Substitutions in a nanobody directed at a BON domain-containing protein

A phenylalanine on a β-strand is the most distinctive residue of the modelled binding site on the target, a BON domain-containing protein from an Armatimonadota bacterium. The structures and binding outcomes described here are all predictions, with no experimental measurement behind them.

Target sequence: MHKLRDKAITDIVRSRLSEDQDTSGQTIDVTVTEGDLFLVGWCDSTDQKISAVRIAKGAHGVRTVINNIRVRPAPRQSI

Starting nanobody sequence: QVQLVESGGGLVQPGRSLRLSCAASGYTLSGKVVAWYRQAPGKQRELVASILGDDQINYADSVKGRFTISRDNGKNTVYLQMNSLKPEDTAVYYCNVPPGNYWGQGTQVTVSS

This is the structural model for those sequences.
Amino acid sequence: MHKLRDKAITDIVRSRLSEDQDTSGQTIDVTVTEGDLFLVGWCDSTDQKISAVRIAKGAHGVRTVINNIRVRPAPRQSI
Amino acid sequence: QVQLVESGGGLVQPGRSLRLSCAASGYTLSGKVVAWYRQAPGKQRELVASILGDDQINYADSVKGRFTISRDNGKNTVYLQMNSLKPEDTAVYYCNVPPGNYWGQGTQVTVSS
Repeated sequence: MHKLRDKAITDIVRSRLSEDQDTSGQTIDVTVTEGDLFLVGWCDSTDQKISAVRIAKGAHGVRTVINNIRVRPAPRQSI
Repeated sequence: QVQLVESGGGLVQPGRSLRLSCAASGYTLSGKVVAWYRQAPGKQRELVASILGDDQINYADSVKGRFTISRDNGKNTVYLQMNSLKPEDTAVYYCNVPPGNYWGQGTQVTVSS
């Protein structure tokens, strides 16, 4: 029962991350265990990290979000 | 093949300590997310502690200040040091690697007079 629910949450969050302009193109892995969602990977800015966490927290059935997204110290899109 | 083996469980009196080990084979734990879960009879499994790829650590509120998760990459092993054990800590403790959803068989911890 929980395995199917965890898979559904995983699929939804992965889909939303790939569609969002802030998080698409970033290497962020999503794993859900017992409703606990682990975000692992990196992105180019703190704003992108915040967006990824918001997307994960917005998924129905998520109990806890464990954020391990790292922000790269090197090339960031500058203006 | 990935194998996770927990050890270090046992029967102890309240206020005592135990150290659990999770040794991995077929999978390198360095740089990976590793979590400890526990399950008491009739309850859902609960996240106890996790150590993330950058060694950021998270604890359940019920164990903060008493439990410490750590990693020894040379031995491909993650530990859970459990101090000031209480009867409510009684459970089967499982090592979990969330990517790939790998689980060990669990080790029993019983805290009772």

Residues are numbered sequentially along each chain, not by an antibody scheme. In the starting complex, the binder's Val33 (CDR1) and Pro98 (CDR3) rest on target Phe38, while CDR2 meets target Ile66, Asn68 and Arg70. From the framework, Tyr37 forms hydrogen bonds with target Asp36 and the backbone of target Thr33, and Arg45, Leu47 and Trp103 add packing. Each mutant is made from and compared with the template, the best design so far.

The first mutant combines p.Val33Tyr in CDR1 with p.Asn96Asp in CDR3. The valine lies against target Phe38, and the asparagine grazes target Thr33. The pair likely disfavors complex formation. No reliable binding geometry emerges, and either the bulkier ring or the new charge could be responsible.

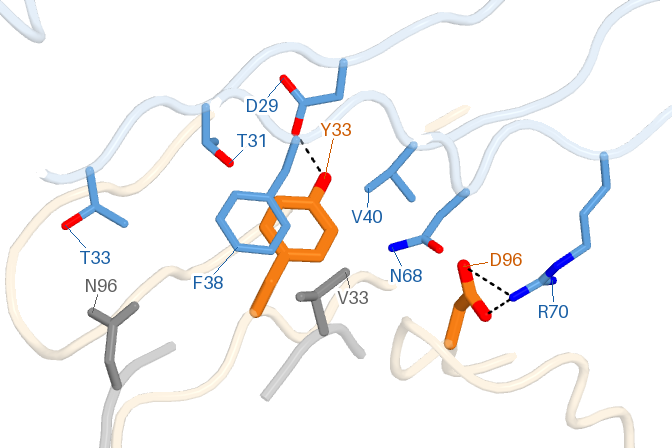
Close-up of p.Val33Tyr and p.Asn96Asp, with old side chains gray, new ones orange, and target residues, including Thr33 and Phe38, blue. These views use one predicted model apiece and draw its polar contacts as dashes; some don't hold up in repeat predictions, and the text doesn't count them.

In CDR2, p.Ser50Leu and p.Gly53Asn replace a serine that brushes target Phe38 and Ile66 and a glycine that just reaches target Asn68. Together they are a predicted loss for binding. The mutant cannot be placed with confidence. Both residues grow, so crowding at either position is plausible.

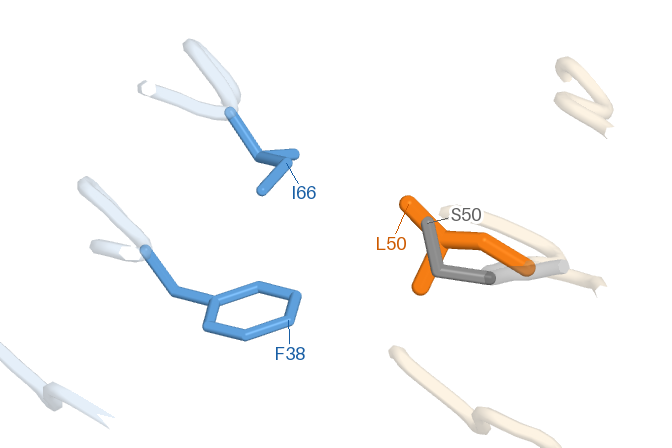
The p.Ser50Leu substitution with target Phe38 and Ile66.

The substitution p.Pro98Glu removes the CDR3 proline that sits on target Thr31 and Phe38. In silico, it should lower affinity for the target. The new contacts are uncertain, but a carboxylate is probably a poor substitute for a nonpolar ring beside phenylalanine.

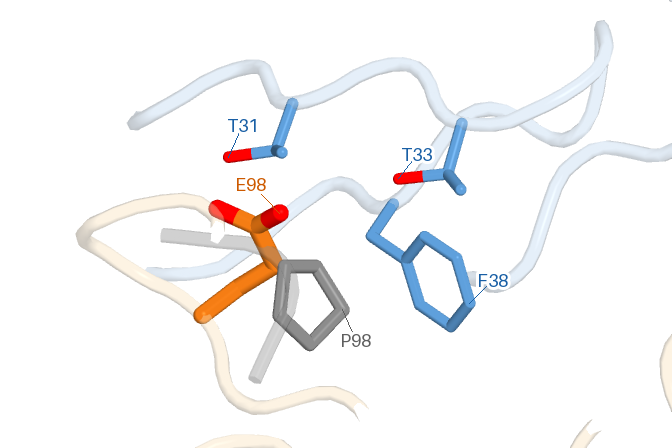
The p.Pro98Glu mutant laid onto the template's pose, with target Thr31, Thr33 and Phe38.

The next mutant pairs p.Leu52Met, at a CDR2 leucine touching target Ile66 and Asn68, with p.Pro98Gly, at the same proline. The combination likely disfavors complex formation, and it yields no dependable pose. Glycine may loosen CDR3 and give up packing, although its effect cannot be separated from that of methionine.

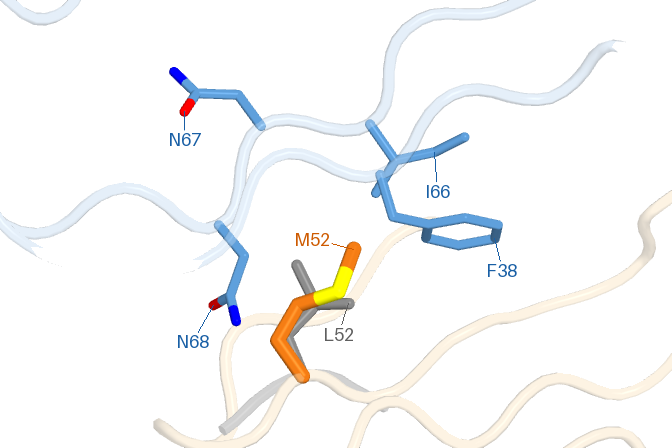
The p.Leu52Met substitution with target Phe38, Ile66, Asn67 and Asn68.

On its own, p.Pro98Ser exchanges the proline over target Thr31 and Phe38 for a small polar residue. It is a computed loss for binding. The complex is poorly defined, but serine is uncharged, which suggests that the shape or rigidity of proline matters here.

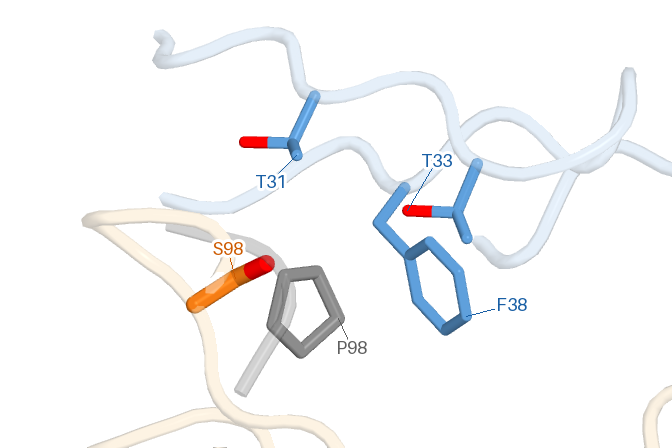
The p.Pro98Ser mutant superposed on the template's pose, with target Thr31, Thr33 and Phe38.

The adjacent CDR2 substitutions p.Leu52Gln and p.Gly53Arg alter the leucine on target Ile66 and Asn68 and the glycine at the edge of Asn68. In silico, they should weaken binding. No trustworthy arrangement is found, leaving both reduced hydrophobicity and the bulky new cation as possible causes.

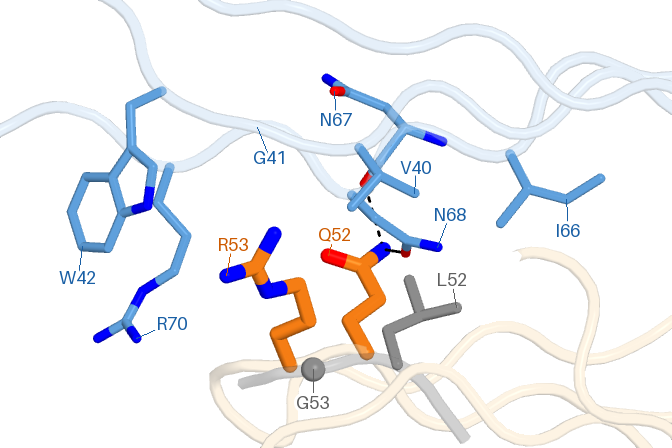
The p.Leu52Gln and p.Gly53Arg substitutions among target residues including Ile66, Asn68 and Arg70.

In CDR3, p.Asn96Thr replaces the asparagine that skims target Thr33. It likely leaves complex formation unaffected and is not retained. Threonine makes no persistent target contact, and binder Leu52 loses its contact with target Ile66, so neither lost interaction appears decisive.

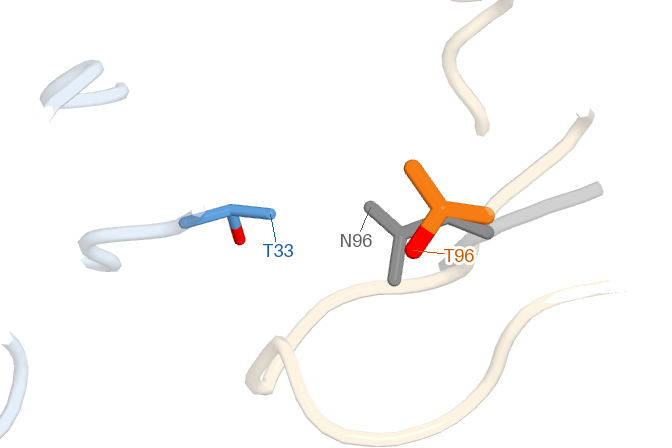
The p.Asn96Thr substitution with target Thr33.

The substitution p.Ser50Lys puts a long, charged side chain where CDR2 lightly touches target Phe38 and Ile66. It is a predicted loss for binding, with no credible pose. As in the mutant containing Leu50, space may be limiting, and these nonpolar neighbors offer little compensation for burying a charge.

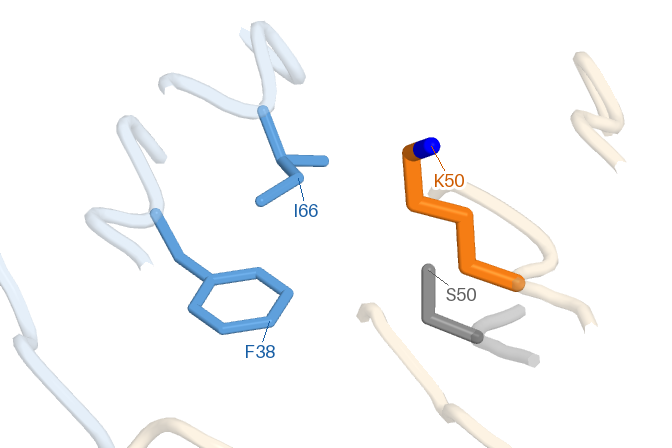
The p.Ser50Lys substitution with target Phe38 and Ile66.

With p.Gly53Asp, an acid replaces the CDR2 glycine bordering target Asn68. In silico, this should not alter affinity for the target. The aspartate forms a salt bridge with target Arg70, but the cost of shedding water may cancel the attraction. The starting design remains the template.

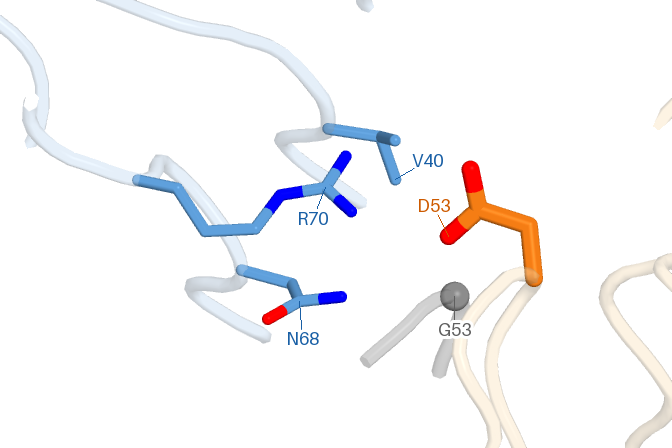
The p.Gly53Asp substitution with target Val40, Asn68 and Arg70.

The substitution p.Leu52Tyr introduces an aromatic ring at the CDR2 leucine that contacts target Ile66 and Asn68. It likely favors complex formation by a large margin, and the mutant becomes the template. Tyr52 lies against target Val40 and Asn68. Nearby, binder Asp55 gains a salt bridge to target Arg70, binder Asp54 loses its contact with that arginine, and binder Gln56 settles onto target Asn68. The gain may reflect both the longer reach of the ring and these rearranged loop contacts.

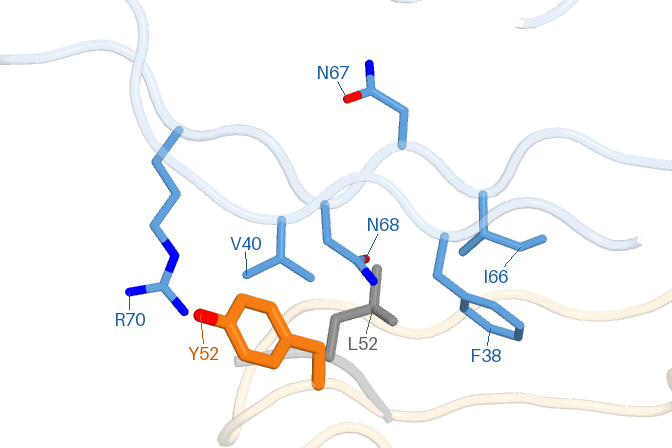
The p.Leu52Tyr substitution among target residues including Val40, Ile66, Asn68 and Arg70.

On this template, p.Ala35Lys changes a CDR1 alanine that grazes target Phe38, and p.Tyr52Asp removes the ring from target Val40 and Asn68. The pair is a large predicted loss for binding. The mutant has no well-defined placement. Lysine may crowd the phenylalanine, while aspartate is probably too short and polar to replace tyrosine.

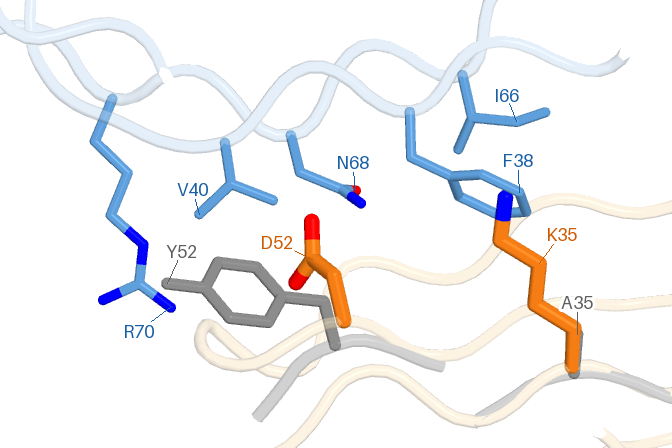
The mutant carrying p.Ala35Lys and p.Tyr52Asp laid onto the template's pose, with target residues including Phe38, Val40 and Asn68.

In CDR2, p.Gln56Met replaces the glutamine resting on target Asn68. In silico, it should raise affinity for the target, and it is carried forward. Methionine keeps that contact and also reaches target Arg70, where its flexible, nonpolar chain may suit the aliphatic part of the arginine.

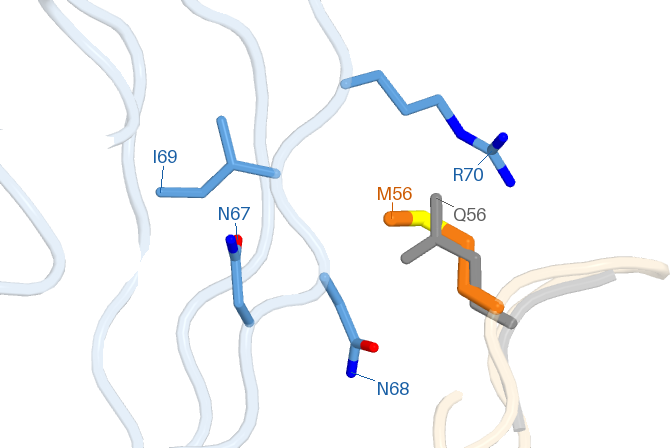
The p.Gln56Met substitution with target Asn67, Asn68, Ile69 and Arg70.

The next mutant combines p.Asn58Tyr, at a CDR2 asparagine against target Ile66, with p.Pro99Ala, at a CDR3 proline in marginal contact with target Thr31. The pair likely favors complex formation, and both substitutions enter the template. Tyr58 covers target Thr64 as well as Ile66, whereas Ala99 still only brushes Thr31. Broader packing by the ring is a plausible explanation, but neither substitution is tested alone.

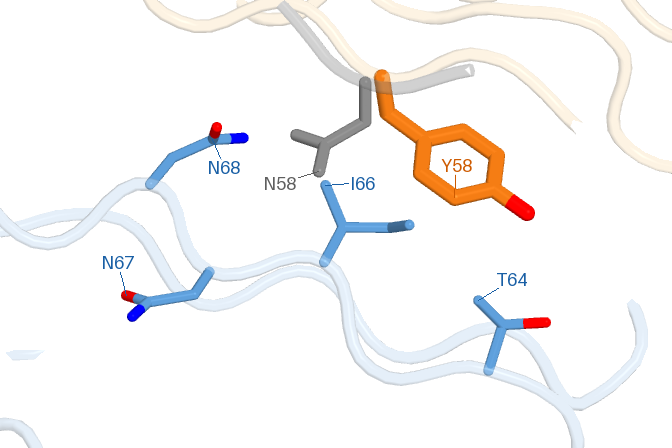
The p.Asn58Tyr substitution with target Thr64, Ile66, Asn67 and Asn68.

The substitutions p.Tyr52Lys and p.Ala99Phe replace the tyrosine on target Val40 and Asn68 and the alanine near target Thr31. Together they are predicted to be binding-neutral, and neither is kept. Lys52 retains the partners of the tyrosine, perhaps through its long aliphatic chain. Phe99 spreads over target Asp29, Val30, Thr31, Phe38 and Val40, while binder Pro98 loses contact with Thr31. The substitutions may offset each other, or each may matter little.

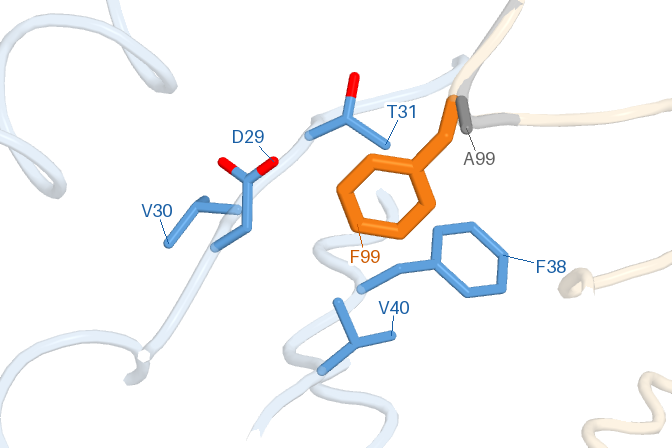
The p.Ala99Phe substitution with target Asp29, Val30, Thr31, Phe38 and Val40.

In CDR1, p.Ala35Glu changes only the alanine at the edge of target Phe38. In silico, it should sharply lower affinity for the target. No convincing complex is obtained. Together with the mutant containing Lys35, this suggests little tolerance for a long, charged side chain here.

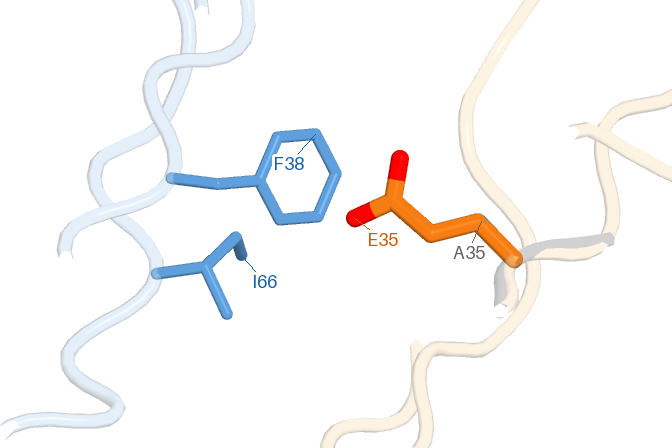
The p.Ala35Glu mutant superposed on the template's pose, with target Phe38 and Ile66.

The pair p.Tyr52Ala and p.Tyr58His alters both CDR2 tyrosines, the former on target Val40 and Asn68 and the latter on target Thr64 and Ile66. It likely disfavors complex formation. Ala52 keeps only Asn68 and His58 only Ile66, consistent with smaller side chains covering less of the strands, although the share of each is unknown.

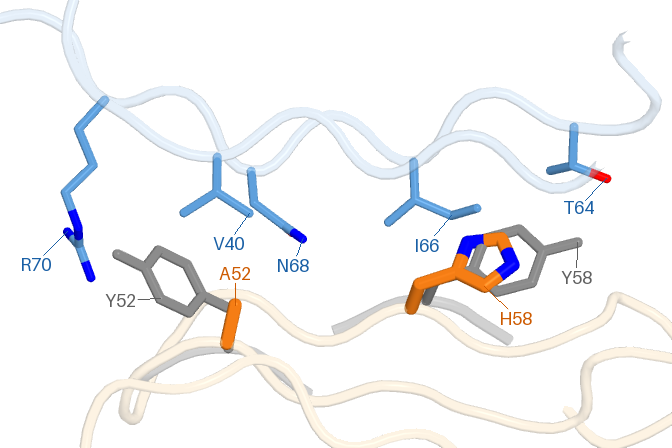
The p.Tyr52Ala and p.Tyr58His substitutions with target Val40, Thr64, Ile66, Asn68 and Arg70.

Another mutant joins p.Met56Tyr, at the methionine touching target Asn68 and Arg70, with p.Pro98Val, at the proline on target Thr31 and Phe38. It is a computed loss for binding. Both new residues keep those partners, and Tyr56 adds packing against target Ile69 and a hydrogen bond to its backbone. The contacts do not explain the result, although it matches the other mutants lacking Pro98.

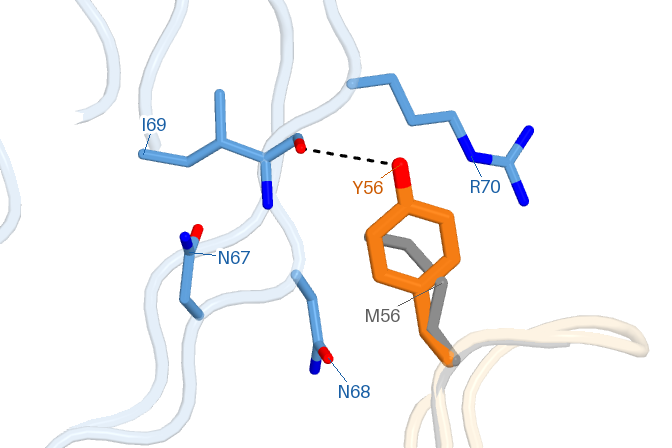
The p.Met56Tyr substitution with target Asn67, Asn68, Ile69 and Arg70.

The substitution p.Ala99Ser adds a hydroxyl to the CDR3 alanine that skims target Thr31. In silico, it should leave affinity about the same, and the template stands. Serine makes the same glancing contact, so its hydroxyl probably finds no useful partner.

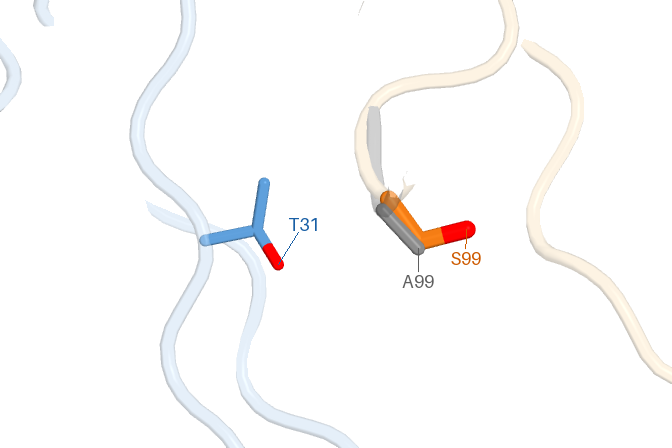
The p.Ala99Ser substitution with target Thr31.

The best design overall carries p.Leu52Tyr, p.Gln56Met, p.Asn58Tyr and p.Pro99Ala. Its interface is modelled with confidence, and it is predicted to bind far better than the starting nanobody.

Final sequence: QVQLVESGGGLVQPGRSLRLSCAASGYTLSGKVVAWYRQAPGKQRELVASIYGDDMIYYADSVKGRFTISRDNGKNTVYLQMNSLKPEDTAVYYCNVPAGNYWGQGTQVTVSS

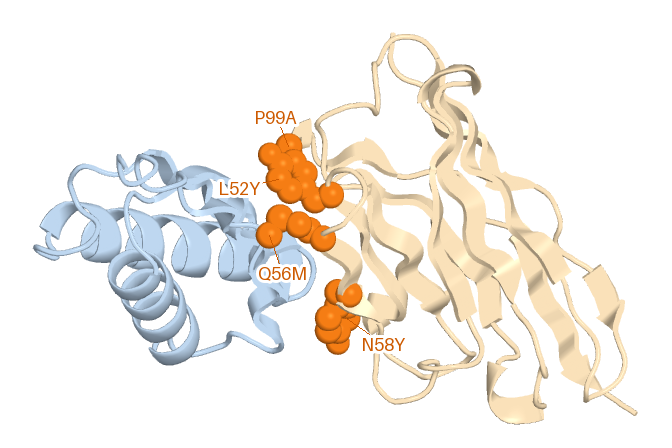
The whole final complex, with the target pale blue, the binder pale orange, and side chains that differ from the start as orange spheres.

Against this target, the predictions favor a binder whose CDR2 covers the strands with large side chains. The clearest case is tyrosine at position 52, over target Val40 and Asn68, followed by methionine at 56, against target Asn68 and Arg70. Tyrosine at 58, over target Thr64 and Ile66, is supported jointly with Ala99. Around target Phe38, the predictions favor keeping compact binder residues: Ala35, Ser50, Pro98 and, on weaker evidence, Val33. The modelled interface also includes the salt bridge from binder Asp55 to target Arg70 and the framework residues Tyr37, Arg45, Leu47 and Trp103 around target Thr33, Glu34 and Asp36, although none of these positions is varied.

The predictions argue against long, charged side chains at binder positions 35 and 50, against replacing Pro98, and against shrinking both CDR2 tyrosines together. Positions 53, 96 and 99 tolerate some change, but added contacts do not guarantee a gain: neither the mutant with the Asp53 salt bridge nor the one with broad Phe99 packing improves predicted binding.